# Reviewing a minibinder against a Parapedobacter DUF4625 protein

An exposed leucine marks the binding site on this DUF4625 domain-containing protein from Parapedobacter. It sits on a strand that also carries two alanines and an aspartate, placing nonpolar surface beside negative charge.

Target sequence: MNNITNKRNKFLVYILLGFTFFSWAACDKGGTPTVDKPLIESLEVGHDNDGIAHPGSDLHLDAAILAPGVIARITLSIHPEGETGWTFERVYTEGYEGLKNADFHEHIDIPADAAEGEYHLHLTVVDKAGNTAETESHLDIVAGEDDHGDHDHDHDH

Starting 82-residue binder: MPKPVSFRYRVGDVEREFEFTSPRLFRRILRMLFRYYEGKDMRVVLEAENGNVVDIEVAADEKDEKFDEILYNFRYLLALQQ

Here is the predicted structure of the unmutated complex.
């Protein structure tokens, strides 16, 4: 059965790896490999990851992050594909900084006057070792007839 | 505070270790790593703080089948630590 052997193997593996690195011990400051850069699972955009939103609506964002060098910050950037439109940037640290893995689960309020069209989203993770990773996704802002009642007290019927 | 399950993996000469308390996050990370190391064999070791260990070898062509097995064992070890 693997369970009993694996306990001994785990201990031996860590001892062997530590012993190997300790063989550099006379100059032990840099004997380990560099820290791997972060990885980001695909950024999910909108309900059911449909990549669609309406002006004035709530945008749901979701990603999984693995950061061996521990998260320093996460930056979300949204900008239009064309020359004009809504732009957005936010830096997240609370709840993320210091973690080696996290669910990025956030909401963004799209302005009621955001221009319709195609947008790029960039999610960037910086770790405390100075490594970065970025993923991109797309958002299509389209006409919405279901205003939140800001001004739809006599819906278009 | 829930006790984490340790997740270690080895692919070729790369060996890494992480801890998780969330099955949802673990599932997403496991899927990410399987995609990142597509086409390569992987060894996965899950360990609870109580010393229970699950060691699973994943051949490159077994990843869909082994994904569910690894996730099941992660949830099992996590539940044992409540």
């Amino acid at each position: 059965m693997n369970n009993i052997t694996n306990k001994r193997n785990k201990f031996l593996v860590y001892i062997l790896l530590g012993f190997t690195f300790f063989s550099w011990a006379a100059c032990d400051k840099g004997g380990t490999p560099t820290v791997d850069k972060p990885l980001i699972e695909s950024l999910e955009v909108g309900h059911d990851n449909d990549g669609i939103a309406h002006p004035g609506s709530d945008l749901h964002l979701d990603a999984a992050i693995l950061a061996p060098g521990v998260i320093a910050r996460i930056t979300l950037s949204i900008h239009p594909e064309g020359e004009t439109g809504w732009t957005f940037e936010r830096v997240y640290t609370e709840g993320y900084e210091g973690l080696k893995n996290a669910d990025f689960h956030e909401h963004i309020d799209i302005p009621a006057d955001a221009a319709e069209g195609e947008y790029h989203l960039h999610l960037t993770v910086v770790d405390k070792a100075g490594n970065t990773a970025e993923t991109e996704s797309h958002l299509d802002i389209v006409a919405g007839e279901d205003d939140h009642g800001d001004h739809d007290h006599d819906h278009d019927h | 505070m829930p006790k984490p399950v340790s997740f270690r993996y080895r692919v070729g000469d790369v060996e890494r270790e992480f801890e998780f308390t969330s099955p949802r996050l673990f599932r997403r990370i496991l899927r990410m790593l399987f995609r990142y190391y597509e086409g390569k064999d992987m060894r996965v070791v899950l360990e609870a703080e109580n010393g229970n260990v699950v060691d699973i070898e994943v051949a490159a062509d077994e990843k869909d089948e082994k994904f569910d097995e690894i996730l099941y064992n992660f949830r099992y070890l996590l539940a044992l630590q409540q």

All structures are modeled, and every binding outcome is a prediction drawn from them. Each variant is compared with the baseline, the best design so far, and all replacements are in the binder.

## 1. Asn50 and Leu78

This variant has aspartate in place of loop residue Asn50 and phenylalanine in place of Leu78 in helix 2. Neither original residue touches the target steadily. Predicted affinity improves, and both replacements carry forward. The binder shifts, but neither new residue makes steady contact, leaving the gain unexplained.

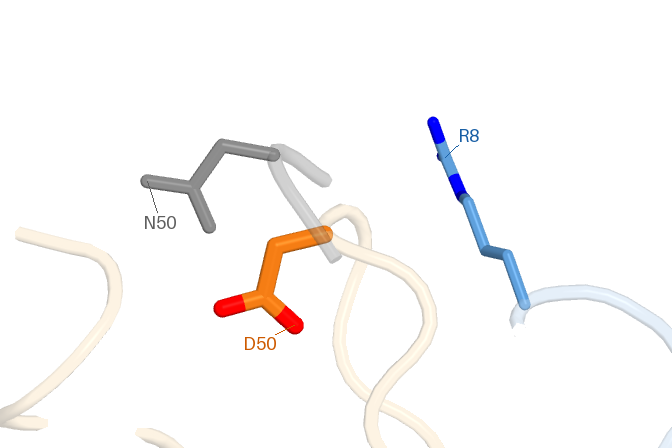
Aspartate (new, orange) in place of Asn50 (old, gray), with target Arg8 (blue). Here and below, any dashes link polar atoms that lie close in one sampled model; the discussion ignores those that don't recur across predictions.

## 2. Asp13 and Arg28

Glutamate goes in place of Asp13, a loop residue without steady contacts, and valine in place of Arg28, which reaches from helix 1 to pair with target Asp62 and Asp103. The modeled interface becomes far weaker. No reliable pose emerges, plausibly because valine cannot form those salt bridges, though Glu13 may contribute.

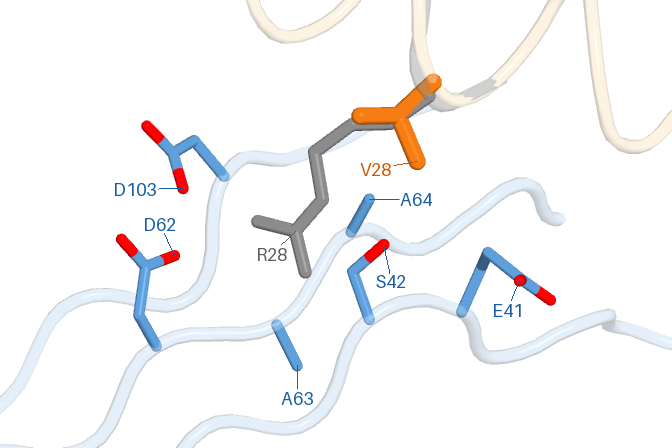
Valine in place of Arg28, with target Glu41, Asp62 and Asp103.

## 3. Met32 and Leu71

Leucine goes in place of Met32, a helix 1 residue lying against target Leu39, Ile40 and Glu41, and valine in place of Leu71, off the interface in helix 2. This is predicted to be a better binder and becomes the baseline. Leu32 keeps the same partners, Val71 finds none, and a shifted pose brings binder Ile29 onto target Ala64. The less flexible leucine may seat the helix better, but neither replacement is tested alone.

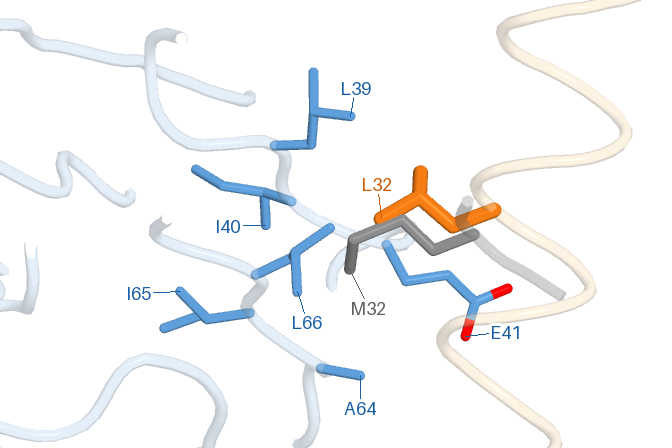
Leucine in place of Met32, with target Leu39, Ile40 and Glu41.

## 4. Glu17 and Ile29

Isoleucine goes in place of Glu17, uninvolved on strand 2, and threonine in place of Ile29 in helix 1, which covers target Ala64 and Leu66. This sequence is predicted to bind far more loosely. Its placement is uncertain; a smaller, polar threonine probably suits that nonpolar patch poorly.

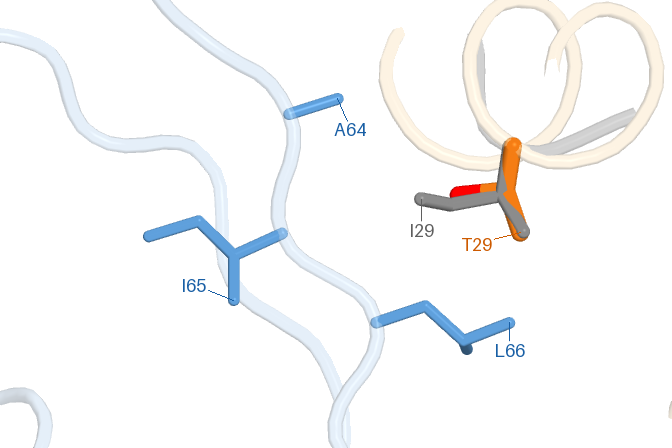
Threonine in place of Ile29, with target Ala64, Ile65 and Leu66.

## 5. Leu25 and Arg28

Helix 1 takes glutamine in place of Leu25, which rests on target Ala64 and Asn101 through Asp103, and valine in place of Arg28, now paired with target Glu41, Asp62 and Asp103. Modeled contact with the target weakens sharply. No dependable pose remains. Both Val28 variants fare badly, implicating the lost positive charge without isolating it.

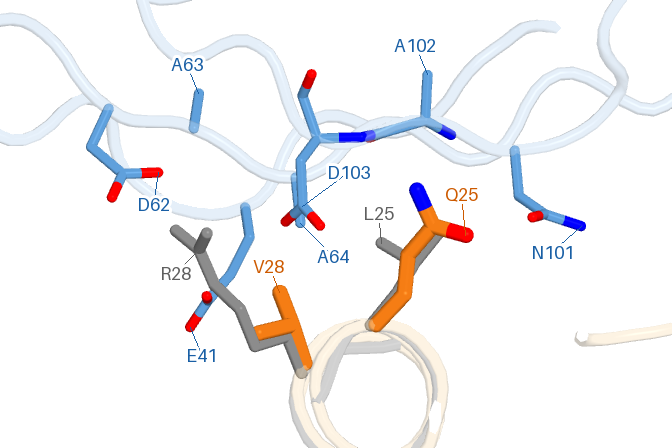
Glutamine and valine in place of Leu25 and Arg28, overlaid on the earlier pose with target Asp62, Ala64 and Asp103.

## 6. Leu25 and Asp50

Serine goes in place of Leu25, over target Ala64 and Ala102, and asparagine in place of Asp50, which grazes target Asn6 and Arg8. The binder is expected to stick far worse than the baseline. The model cannot place it reliably. Both polar replacements of Leu25 accompany large losses, suggesting a need for nonpolar bulk.

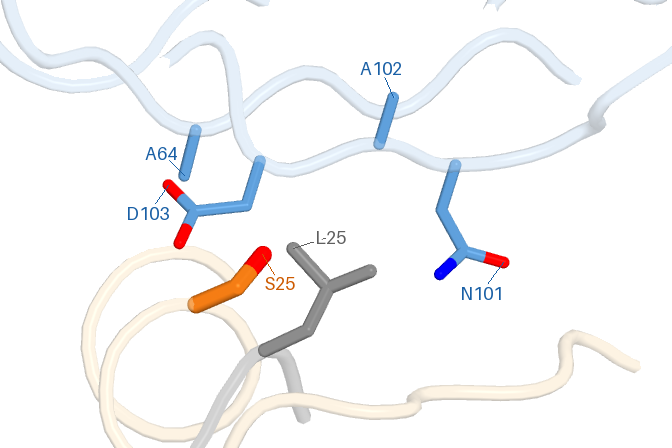
Serine in place of Leu25, with target Ala64, Asn101, Ala102 and Asp103.

## 7. Leu33 and Glu69

Tyrosine goes in place of Leu33, which meets target Leu66 from helix 1, and leucine in place of Glu69, which brushes target Met1 from helix 2. Predicted affinity is greatly reduced. No clear pose results; tyrosine may be too large for this leucine-to-leucine contact.

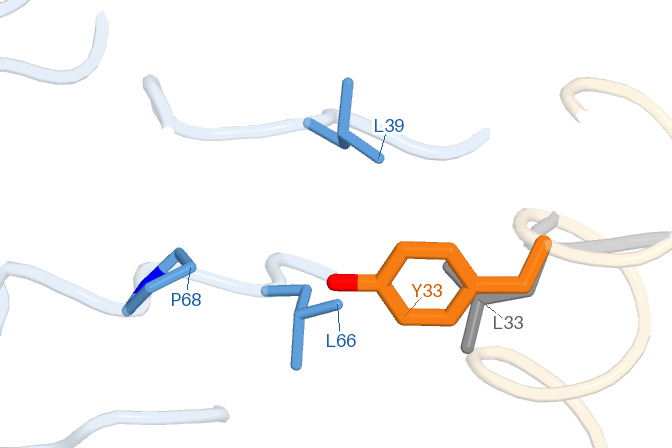
Tyrosine in place of Leu33, overlaid on the earlier pose with target Leu39, Leu66 and Pro68.

## 8. Phe20 and Ala48

Tyrosine goes in place of Phe20, which leans on target Asn101 from strand 2, and lysine in place of Ala48, off the interface on strand 3. The computed interface becomes much weaker. Tyr20 adds a hydrogen bond to target Asn101, while Lys48 finds no partner. However, the pose shifts: binder Glu19 loses its backbone bond to that asparagine, and binder Leu25 and Ile29 leave target Asp103 and Ala64, respectively. These losses probably outweigh the added bond.

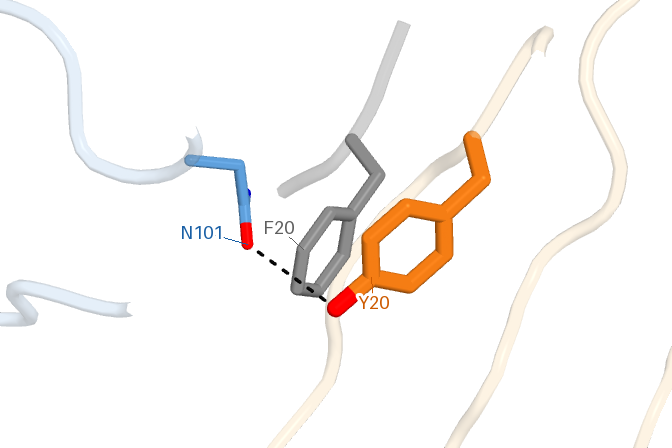
Tyrosine in place of Phe20, with target Asn101.

## 9. Asp13 and Ala48

Asparagine goes in place of Asp13, now salt-bridged to target Lys29, and proline in place of the noncontacting Ala48. This is predicted to be a far poorer binder. The pose moves, and neither new residue holds a contact. The lost charge pair may matter, as may proline's disruption of strand hydrogen bonding.

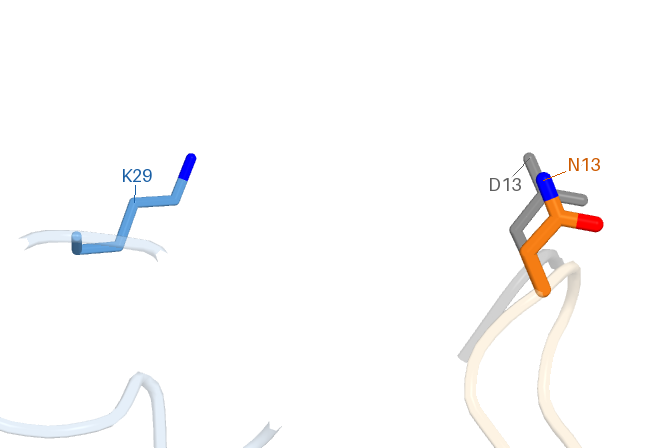
Asparagine in place of Asp13, with target Lys29.

## 10. Phe18 and Gly51

Strand 2 takes tyrosine in place of Phe18, which contacts target Leu66, Pro68 and Lys100. Strand 4 takes glutamate in place of Gly51, whose backbone hydrogen-bonds to that of target Lys7. The sequence is expected to bind much more loosely. Its position is unresolved; a buried hydroxyl or crowding of the backbone pairing could be responsible.

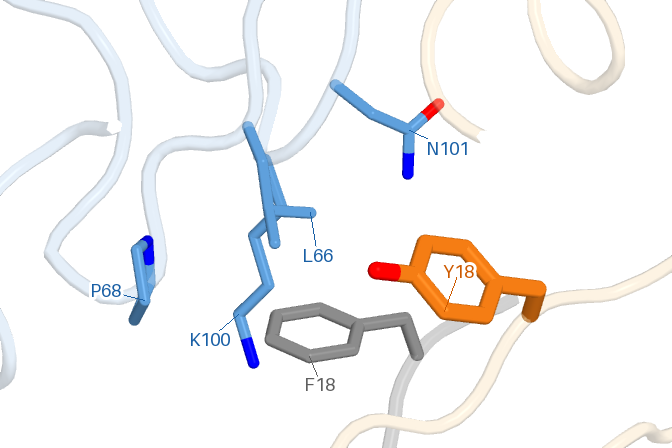
Tyrosine in place of Phe18, overlaid on the earlier pose with target Leu66, Pro68 and Lys100.

## 11. Gly51 and Asp55

Strand 4 takes threonine in place of Gly51, the backbone partner of target Lys7, and asparagine in place of Asp55, which skims target Asn3. Predicted contact weakens greatly. No trustworthy pose appears. Both losses involving Gly51 suggest little room for a side chain, although each includes another replacement.

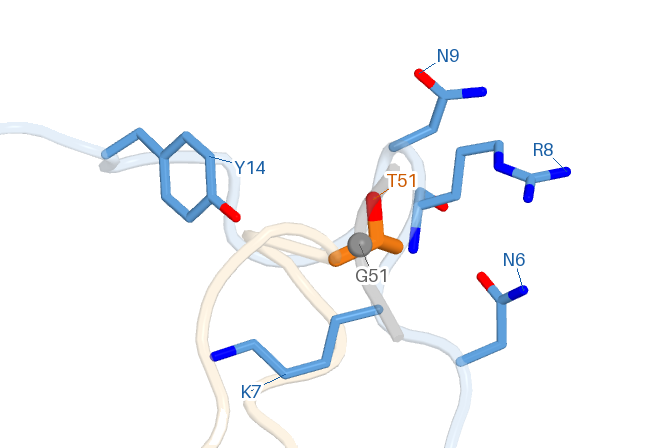
Threonine in place of Gly51, overlaid on the earlier pose with target Asn6, Lys7 and Arg8.

## 12. Ile29 and Glu69

Methionine goes in place of Ile29, over target Ala64 and Leu66, and arginine in place of Glu69, lightly touching target Met1. The binder is predicted to stick much worse than the baseline. It has no settled placement. Methionine is still nonpolar, so isoleucine's shape may matter too, unless Arg69 causes the loss.

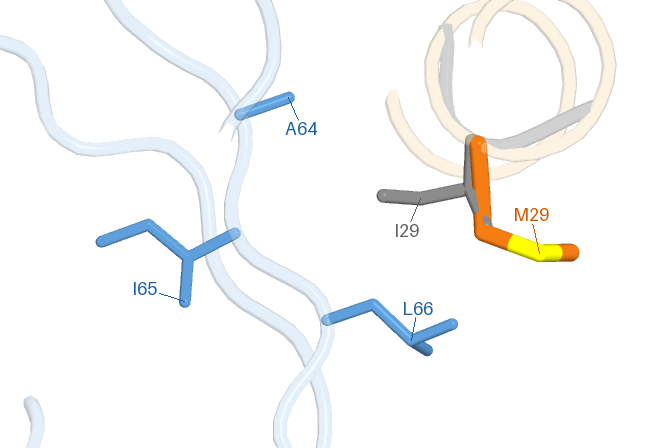
Methionine in place of Ile29, overlaid on the earlier pose with target Ala64, Ile65 and Leu66.

## 13. Glu17 and Leu32

Threonine goes in place of the noncontacting Glu17, and tyrosine in place of Leu32, which lies along target Leu39 through Glu41. Computed affinity is sharply reduced. The pose is uncertain. A ring may not fit where methionine and leucine do, though both variants lacking Glu17 also fare badly.

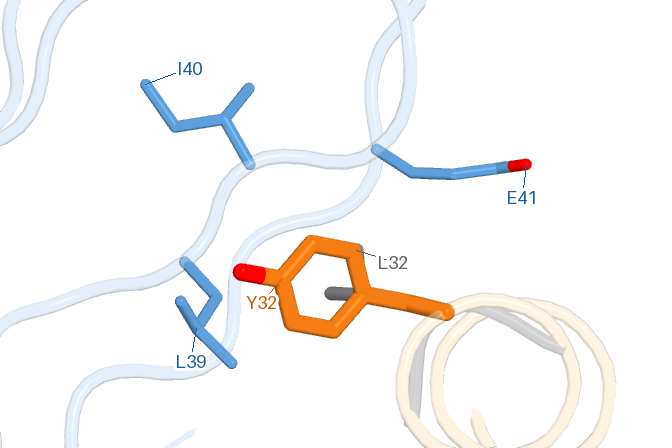
Tyrosine in place of Leu32, overlaid on the earlier pose with target Leu39, Ile40 and Glu41.

## 14. Arg16 and Glu57

Leucine goes in place of Arg16, salt-bridged from strand 2 to target Asp36, and phenylalanine in place of Glu57, off the interface on strand 4. The modeled interface becomes stronger, and both replacements carry forward. In a shifted pose, Leu16 meets target Val35, binder Val11 reaches target Thr32, and binder Val14 reaches target Thr32 and Thr34. Binder Leu32 leaves target Ile40, and Phe57 makes no steady contact. Broader packing along this target loop may outweigh the salt bridge.

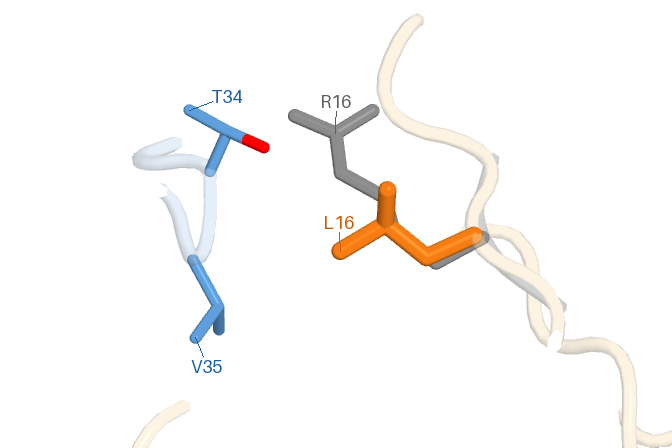
Leucine in place of Arg16, with the old binder overlaid on the new pose beside target Thr34 and Val35.

## 15. Leu16 and Asp61

Arginine returns in place of Leu16, which touches target Val35, and glycine goes in place of Asp61, a noncontacting loop residue. This is predicted to be a poorer binder. The bridge to target Asp36 and contact with target Ile40 return, but binder Val11 and Val14 lose their packing. That supports leucine here, although Gly61, still without contacts, could contribute.

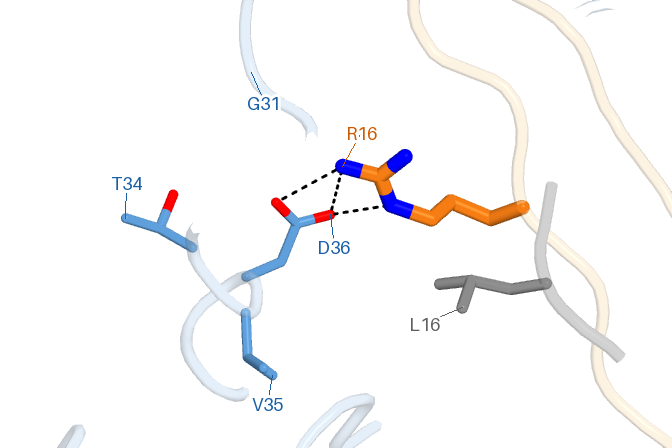
Arginine in place of Leu16, with target Thr34, Val35 and Asp36.

## 16. Phe57 and Asp61

Glutamate returns in place of Phe57, with glycine in place of Asp61; neither old residue contacts the target steadily. The sequence is predicted to bind far more loosely. Neither new residue finds a partner. Binder Leu32 regains target Ile40 and binder Asn52 hydrogen-bonds to target Asn6, but binder Val11 and Val14 again disengage. Since the previous variant shares Gly61 and loses less, Phe57 may help indirectly, perhaps by steadying the binder's sheet.

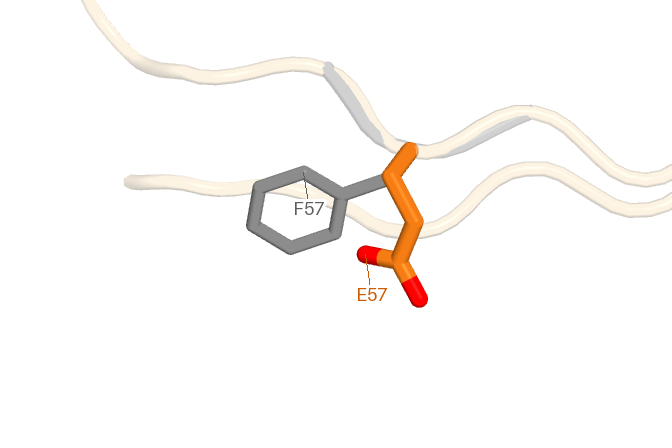
Glutamate in place of Phe57, with the old binder overlaid on the new pose.

## The resulting design

Variant 14 is the best overall, with far better predicted binding than the start. It carries Leu16, Leu32, Asp50, Phe57, Val71 and Phe78.

Final sequence: MPKPVSFRYRVGDVELEFEFTSPRLFRRILRLLFRYYEGKDMRVVLEAEDGNVVDIFVAADEKDEKFDEIVYNFRYLFALQQ

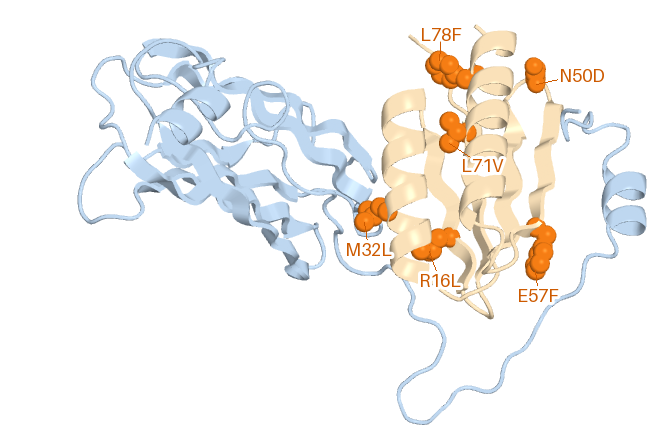
The final complex, with the target pale blue, the binder pale orange and changed side chains as orange spheres.

## What this target wants

The predictions favor a binder helix that matches both halves of the site. Arg24 and Arg28 pair with target Asp62 and Asp103, while aliphatic Leu25, Ile29, Leu32 and Leu33 cover the patch formed by target Ala64, Leu66 and Leu39.

On the binder's strands, they favor phenylalanines at 18 and 20, a backbone bond from Glu19 to target Asn101, and nonpolar side chains at 11, 14 and 16 against the target loop from Thr32 to Val35. They also favor keeping binder Gly51 and Phe57.

Because replacements come in pairs, individual blame remains tentative. The predictions disfavor removing the charge at binder position 28, polar residues at 25 or 29, methionine at 29, lysine or proline at 48, and tyrosine at 18, 20, 32 or 33.